Side-chain replacements in a nanobody against an HxlR-type helix-turn-helix protein

The target, an HTH hxlR-type domain-containing protein from Rhodocyclales: MPLRPKPATQPPLPHDCPLEDVLSLLAGAWTVQILWFLRAGPRRFGDLRRDLARVSTKVLTNRLRVMQAHGLLVRQVLPSNPPQVEYSLTALSRELEPVLNSMEAVARRLKQHRPPRQEG

The starting nanobody binder, numbered sequentially along its chain: EVQLVESGGGLVQPGGSLRLSCAASGSISSIHYMAWYRQAPGKGRELVAGILPRGLKIYADSVKGRFTISRDNAKNTLYLQMNSLRPEDTAVYYCAFIKPIGGGGDYYPYWGQGTLVTVSS

A model of the two together, with the target as the first chain:
């Protein structure tokens, strides 16, 4: 179980594999779902809570804070009365949209499919 | 338990360059993500550049080609080389080191105090 092969004995592990870094951005409960719902445009905290089957306020607050720190979303206070807070995607998150689209397409196919049947 | 100190900010003319540094100390052995953010007056804090553990570098569109993020793991220091500076780059720049919390994909951001960059003639 070597973590890193020695030179000239085994092929080296992909040291610069960007997939692991991208996966770490998507890690954690609700991250992908939040990105999915923000594709339609900015949403307020309450909108996201309803979108996510009423995720707890504490869980959602923490997740949004982490996602903001990762640069996945922007939190903006709107100049309204009363002030309103919106969350929206960043350019980084927009680059991830093809991944989200593919995941959604696969999920739809799996939901619509039953185990294959012999067709005549 | 992670302390971050930014330096290198200042006043510079448009077209000029600055190099920001962020020195980290404390319990930094498990840092996941290192990044620079900025906050202009009246605006939200936005990502400028980030570097992930395997070396993937992320840049805001507004700074691509002008700014370069890098790190020196031996010195626990994060850098931002800012070239071709413009007045709209004026902001307080913050470094952030993101540390994992537990094993469930949760993270805790540590922020520095910020360093002011002013780009004006």
């Amino acid at each position: 179980m070597p973590l890193r092969p020695k030179p000239a004995t085994q092929p080296p592990l992909p040291h610069d594999c960007p997939l692991e870094d991208v996966l770490s951005l998507l890690a954690g409960a609700w991250t992908v779902q939040i990105l999915w719902f923000l594709r339609a445009g900015p949403r307020r905290f309450g909108d996201l809570r309803r979108d996510l089957a009423r995720v707890s306020t504490k869980v959602l607050t923490n997740r949004l804070r982490v996602m903001q720190a990762h640069g996945l979303l922007v939190r903006q206070v709107l100049p309204s009365n009363p002030p309103q807070v919106e969350y929206s995607l960043t350019a980084l998150s927009r680059e991830l949209e093809p991944v989200l689209n593919s995941m959604e397409a696969v999920a739809r196919r799996l939901k619509q499919h039953r185990p294959p049947r012999q067709e005549g | 338990e992670v302390q971050l100190v930014e330096s290198g900010g200042g006043l510079v003319q448009p077209g000029g360059s600055l190099r920001l540094s962020c020195a980290a100390s404390g319990s930094i052995s498990s840092i996941h993500y290192m990044a620079w953010y900025r906050q202009a007056p009246g605006k939200g804090r936005e990502l400028v550049a980030g570097i992930l553990p395997r070396g993937l570098k992320i840049y805001a569109d507004s700074v691509k080609g002008r700014f370069t993020i890098s790190r020196d793991n031996a010195k626990n220091t994060l850098y931002l080389q800012m070239n071709s500076l413009r007045p709209e780059d004026t902001a307080v720049y913050y470094c952030a080191f993101i540390k994992p919390i537990g094993g469930g994909g949760d993270y805790y951001p540590y922020w520095g105090q910020g360093t002011l960059v002013t780009v004006s003639s």

All structures here, and every gain, loss or preservation of binding, were computed rather than measured.

Step 1. Under the replacement of Gly55 to Tyr in the binder's CDR2, predicted affinity went down. In the parent, the best design so far, the Gly55 backbone hydrogen-bonded to the target's Asp21. The variant could not be placed reliably, perhaps because a large ring crowded this close backbone approach. Gly55 was kept.

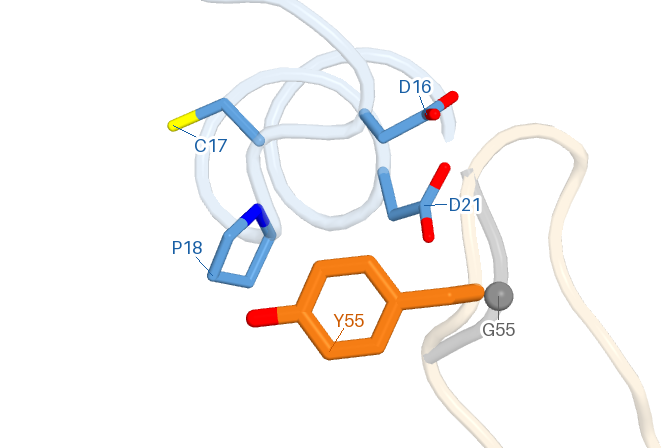
Gly55 to Tyr beside Asp16, Cys17, Pro18 and Asp21, with the old residue in gray, the new one in orange and the target's residues in blue. The close-ups each come from a single predicted structure, whose polar contacts are dashed; only those that persist from model to model count as bonds in the text.

Step 2. Carrying Gly55 to Val at the same CDR2 position, the binder was predicted to attach less firmly. Again no dependable pose emerged. Since a modest side chain also fared poorly, the loop may have needed glycine's small size or unusual backbone angles to reach the target's Asp21. The parent stood.

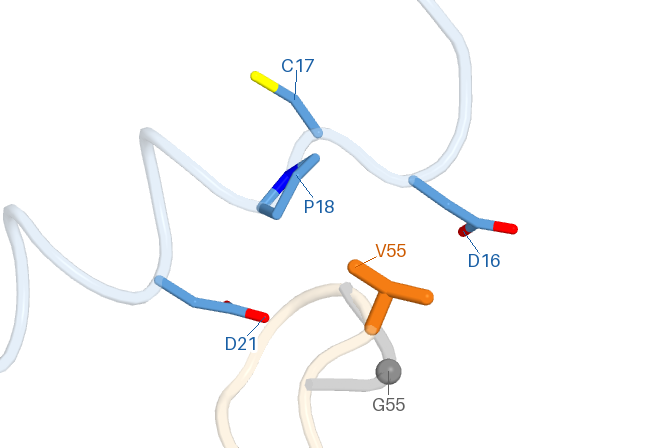
Gly55 to Val beside the target's Asp16, Cys17, Pro18 and Asp21.

Step 3. The computed verdict was that Ile98 to Thr, in the binder's CDR3, strengthened binding. Isoleucine had rested against the target's Ala69 and His70, whereas threonine kept the His70 contact and added a hydrogen bond to it. A small hydroxyl-bearing side chain plausibly suited the polar histidine ring better than hydrocarbon alone. The binder's Tyr33 and Trp111 now met Ala69, its Pro109 moved from Ala69 to the target's Arg65, and its Lys64 lost a salt bridge to the target's Glu95. The Thr98 variant became the parent.

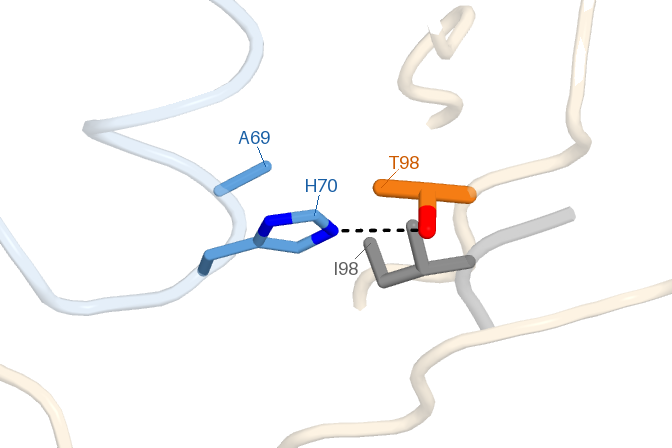
Ile98 to Thr beside the target's Ala69 and His70.

Step 4. Arg54 to Gly, in the binder's CDR2, made predicted binding much weaker. Arginine had lain along the target's Glu20 and Asp21, forming a salt bridge with the first and a backbone hydrogen bond with the second. The glycine variant had no trustworthy pose. Removing a long, positive side chain from this acidic patch probably cost both charge pairing and surface contact, and Arg54 stayed.

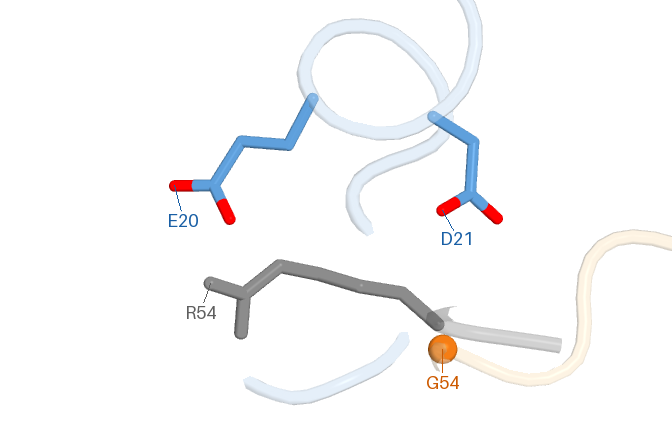
Arg54 to Gly, laid onto the parent's pose, beside the target's Glu20 and Asp21.

Step 5. There was reason to expect that Ile58 to Leu, in the binder's CDR2, made binding neither stronger nor weaker. Both isomers leaned on the target's Leu92, and the binder's Pro109 regained contact with the target's Ala69. This hydrophobic spot seemed indifferent to where the side chain branched. The parent kept Ile58.

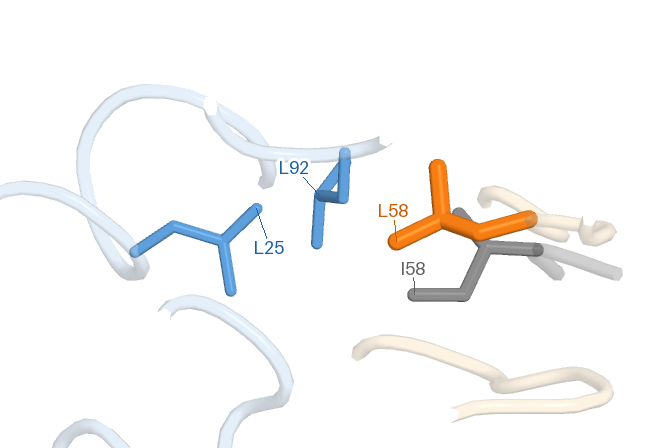
Ile58 to Leu beside the target's Leu25 and Leu92.

Step 6. With His32 to Thr in CDR1, the binder was expected to hold the target less avidly. Histidine had only grazed the target's Ser24 and His70, and the shorter threonine made no lasting contact, although the binder's Pro109 again reached the target's Ala69. Histidine's reach may have mattered, but such faint contacts explained little. His32 was retained.

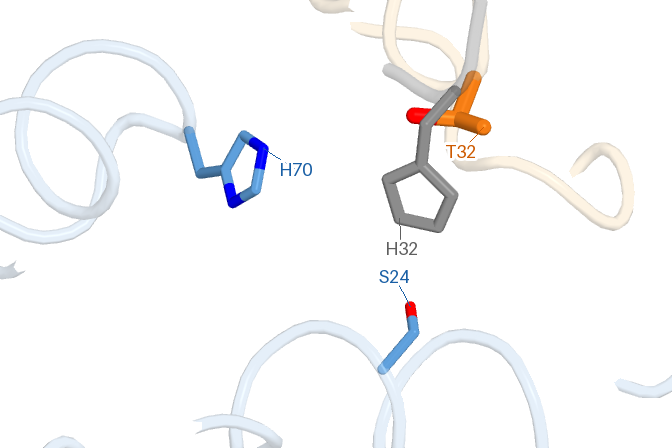
His32 to Thr beside the target's Ser24 and His70.

Step 7. Under Leu52 to Gly, in the binder's CDR2, modelled affinity fell. Leucine had nestled against the target's Asp21 and Leu25, and without it the binder's position became uncertain. Glycine offered nothing to cover the hydrophobic Leu25 and may also have loosened the loop. The parent was unchanged.

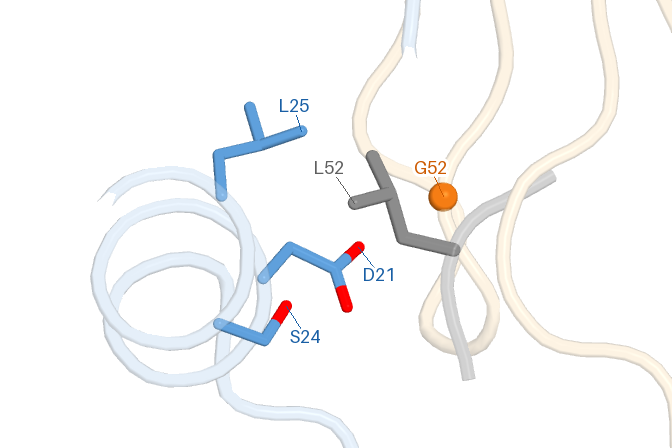
Leu52 to Gly beside the target's Asp21, Ser24 and Leu25.

Step 8. Carrying Tyr107 to Phe in CDR3, the binder was predicted to attach with about equal firmness. Either ring lay against the target's Val66 and His70. Since the two residues differ only by a hydroxyl, the ring appeared to do the useful work. Tyr107 remained in the parent.

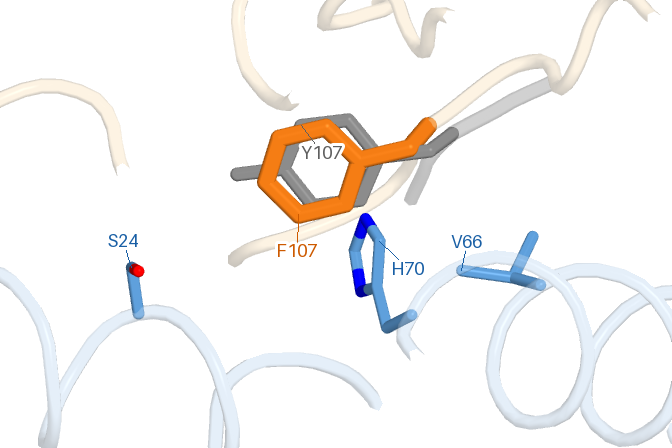
Tyr107 to Phe beside the target's Ser24, Val66 and His70.

Step 9. The prediction was that Pro53 to Lys, in the binder's CDR2, strengthened binding. Proline had brushed the target's Asp21 and Ser24, and lysine merely brushed Asp21, so the notable changes lay elsewhere. The binder's Arg54 gained a hydrogen bond to the backbone of the target's His15, and the binder's Gly104 backbone gained one to the target's Arg63. The binder's Tyr33 traded its side-on contact with the target's Ala69 and its bond to the His70 backbone for a bond to the Ala69 backbone, while the binder's Tyr37 lost its bond to the target's Gln68 backbone. Releasing proline's constraint, or adding positive charge near an acidic patch, may have helped the loop settle. Lys53 joined Thr98 in the new parent.

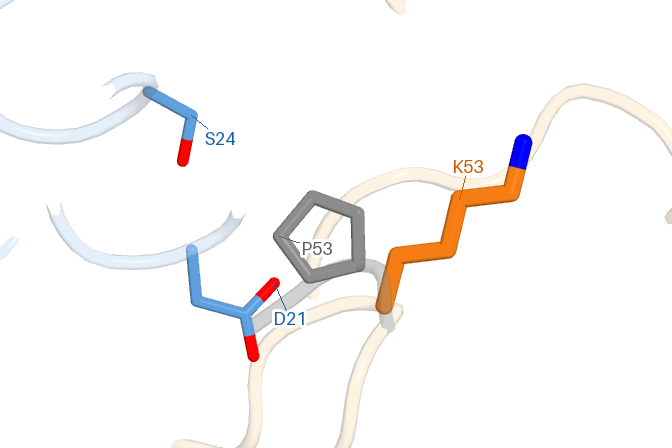
Pro53 to Lys beside the target's Asp21 and Ser24.

Step 10. Tyr108 to Thr, in the binder's CDR3, made computed binding weaker. Neither residue touched the target consistently, so any effect was presumably indirect. Three hydrogen bonds disappeared, from the binder's Tyr33, Gly104 and Asp106 to the target's Ala69, Arg63 and Asn62, respectively. Instead, the binder's Tyr33 bonded to the target's backbone at His70, and its Tyr37 did so at Gln68 and Gly71. The replacement was set aside.

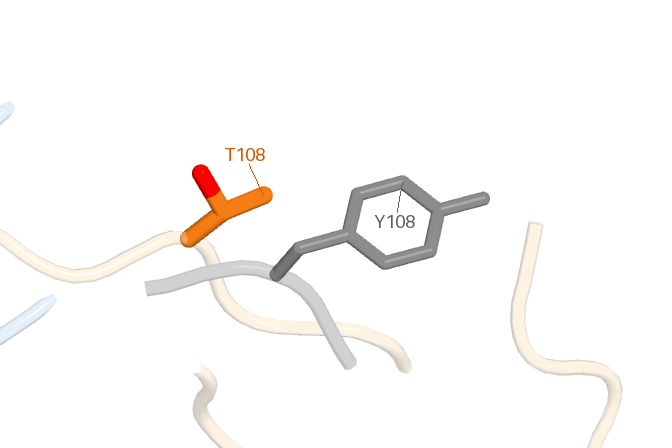
Tyr108 to Thr, with no target residue close enough to be drawn.

Step 11. There was reason to expect that Leu52 to Val, in the binder's CDR2, weakened binding. Valine still met the target's Asp21 and Leu25, but the three hydrogen bonds lost in step 10 vanished here too. New contacts from the binder's His32, Tyr33 and Tyr37 to the target's Ser24, Ala69 and Gln68 evidently did not compensate. Together with step 7, this suggested that leucine's full length helped seat the binder. Leu52 stayed.

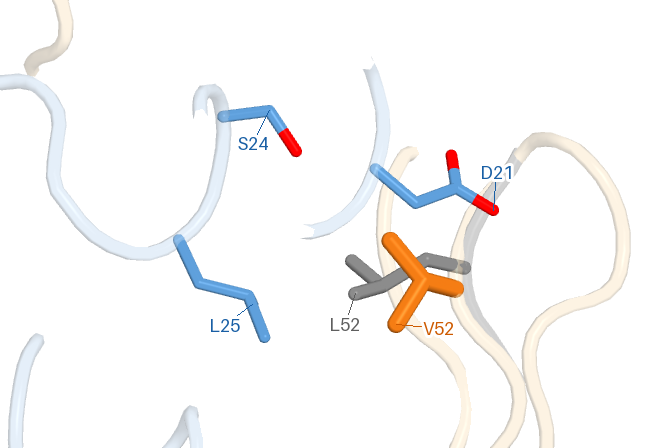
Leu52 to Val beside the target's Asp21, Ser24 and Leu25.

Step 12. With Tyr33 to Pro in CDR1, the binder was predicted to hold the target far less avidly. Tyrosine had pressed against the target's His70 and hydrogen-bonded to the Ala69 backbone, while the variant yielded no reliable complex. Proline restricts the backbone and lacks an amide hydrogen, so it may have distorted the binder locally as well as removing those contacts. It was not adopted.

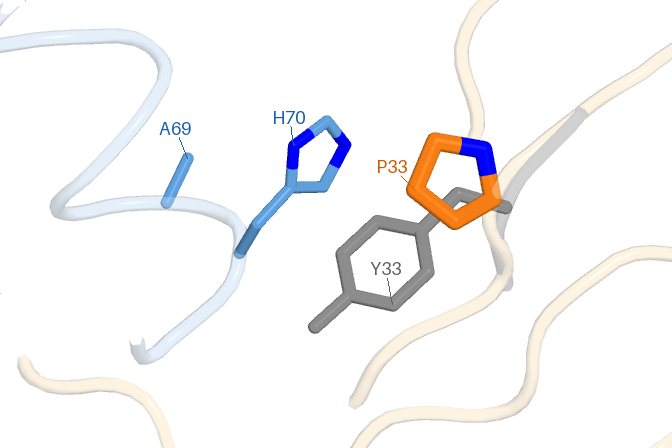
Tyr33 to Pro, laid onto the parent's pose, beside the target's Ala69 and His70.

Step 13. Under Leu52 to Gly in CDR2, now tried on the parent containing Lys53, predicted affinity dropped steeply. Where leucine had covered the target's Asp21 and Leu25, glycine scarcely reached Asp21, and the binder shifted. Its Tyr33 moved onto the target's Leu25 and bonded to the His70 backbone, and its His32 settled against the target's Ser24. The same three hydrogen bonds as in step 10 were lost. The binder seemed to be rearranging around the gap left by leucine, and the parent stood.

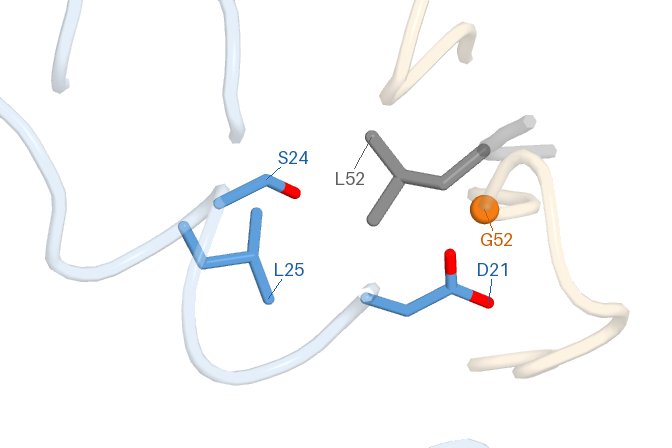
Leu52 to Gly in the Lys53 background, beside the target's Asp21, Ser24 and Leu25.

Step 14. Carrying Tyr107 to Asn in CDR3, the binder was expected to attach much less firmly. Tyrosine had covered the target's Val66 and His70, and the asparagine variant found no convincing pose. Given that phenylalanine had been tolerated, the likely cause was the exchange of a broad ring for a small polar amide. Tyr107 was kept.

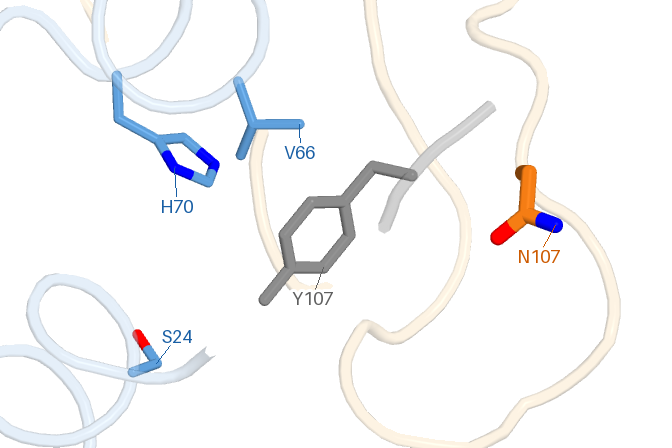
Tyr107 to Asn, laid onto the parent's pose, beside the target's Ser24, Val66 and His70.

Step 15. The computed result was that Tyr33 to Phe, in the binder's CDR1, greatly weakened binding. Phenylalanine sat against the target's Ala69 and His70 but lacked tyrosine's hydrogen bond to the Ala69 backbone. An aromatic ring here may have needed its hydroxyl to sit well beside that polar backbone. The parent was unchanged.

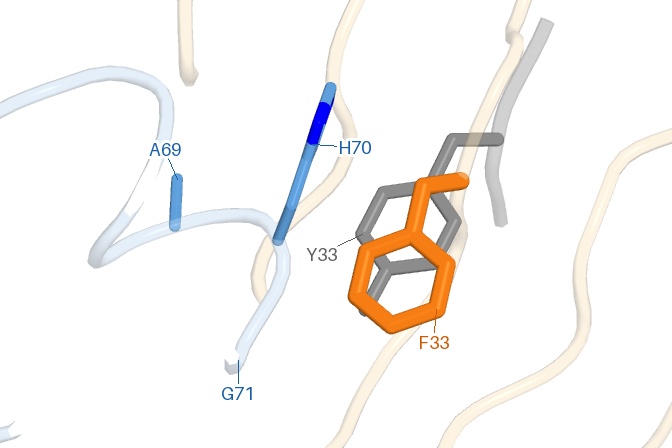
Tyr33 to Phe beside the target's Ala69, His70 and Gly71.

Step 16. Asp106 to Ser, in the binder's CDR3, made predicted binding far weaker. Aspartate had formed a salt bridge with the target's Arg63 and a hydrogen bond with its Asn62. With the shorter, uncharged serine, no pose could be trusted, suggesting that the carboxylate anchored this loop. Asp106 remained.

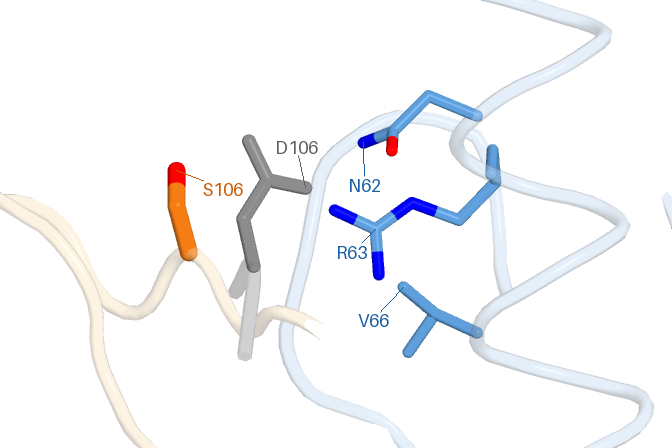
Asp106 to Ser beside the target's Asn62, Arg63 and Val66.

Step 17. There was reason to expect that Tyr33 to Leu, in the binder's CDR1, made binding stronger. Leucine gave up the hydrogen bond to the target's Ala69 and only skimmed Ala69 and His70. However, the binder's Lys53 backbone now bonded to the target's Asp21, and the binder's Ile58 reached His70. Tyrosine's bond was therefore dispensable. Perhaps leucine let neighboring residues approach more closely, without phenylalanine's rigid ring or proline's backbone constraint. Leu33 was carried into the new parent.

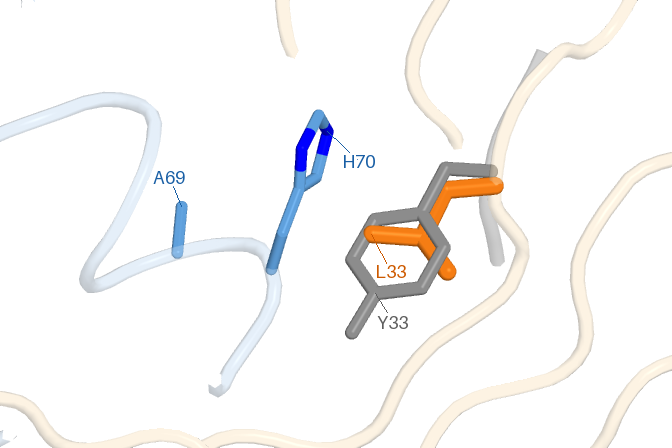
Tyr33 to Leu beside the target's Ala69 and His70.

Step 18. With Tyr108 to Thr in CDR3, tried on the parent containing Leu33, the binder was predicted to bind about as before. Again neither residue had a steady contact with the target. The penalty seen in step 10 may have depended on having tyrosine at binder position 33, though the contacts did not establish why. Tyr108 was retained.

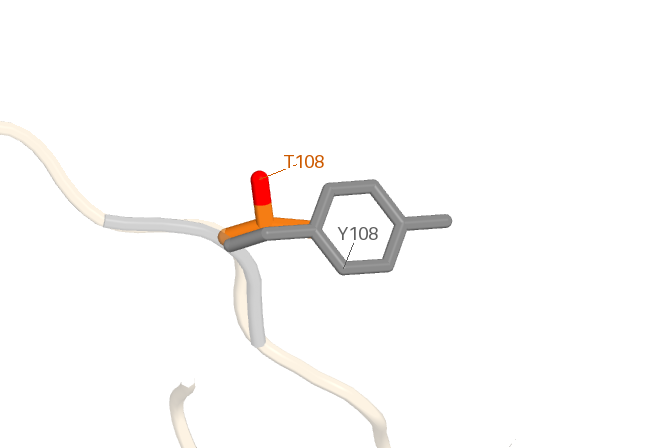
Tyr108 to Thr in the Leu33 background, with no target residue close enough to be drawn.

The best design came from step 17 and combined Ile98 to Thr, Pro53 to Lys and Tyr33 to Leu. It was predicted to bind far better than the starting nanobody, with moderate confidence in the modelled interface.

Its sequence: EVQLVESGGGLVQPGGSLRLSCAASGSISSIHLMAWYRQAPGKGRELVAGILKRGLKIYADSVKGRFTISRDNAKNTLYLQMNSLRPEDTAVYYCAFTKPIGGGGDYYPYWGQGTLVTVSS

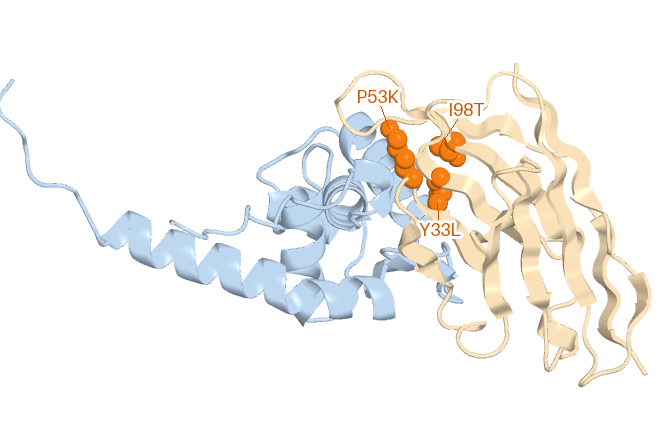
The whole final complex, with the target in pale blue, the binder in pale orange and the side chains that differ from the start as orange spheres.

The predictions favored a binder that gripped two oppositely charged patches. At the target's acidic Glu20 and Asp21, they favored the long, positive Arg54 and a CDR2 backbone that hydrogen-bonded to Asp21 from binder positions 53 through 56, with lysine rather than proline at 53 and glycine at 55. At the target's Asn62 and Arg63, they favored the negative Asp106, supported by backbone bonds from the binder's Gly104 and Gly105.

Between these patches, the preference was for well-fitted nonpolar side chains: leucine at binder position 52 against the target's Leu25, isoleucine or leucine at 58 against its Leu92, and an aromatic ring at 107 over its Val66 and His70. Near the target's Ala69 and His70, the predictions favored leucine at binder position 33, histidine at 32 and threonine at 98, although in the final model the hydrogen bond to His70 came from His32 rather than Thr98. The binder's framework also contributed contacts, untested by replacement, with Tyr37 meeting the target's Ala69, Asp61 its Thr90 and Ala91, and Lys64 its Glu95. The changes to avoid, by these predictions, were adding bulk at binder position 55, shortening Leu52 or His32, stripping the charged side chains from 54 or 106, losing the ring at 107, and placing proline or phenylalanine at 33.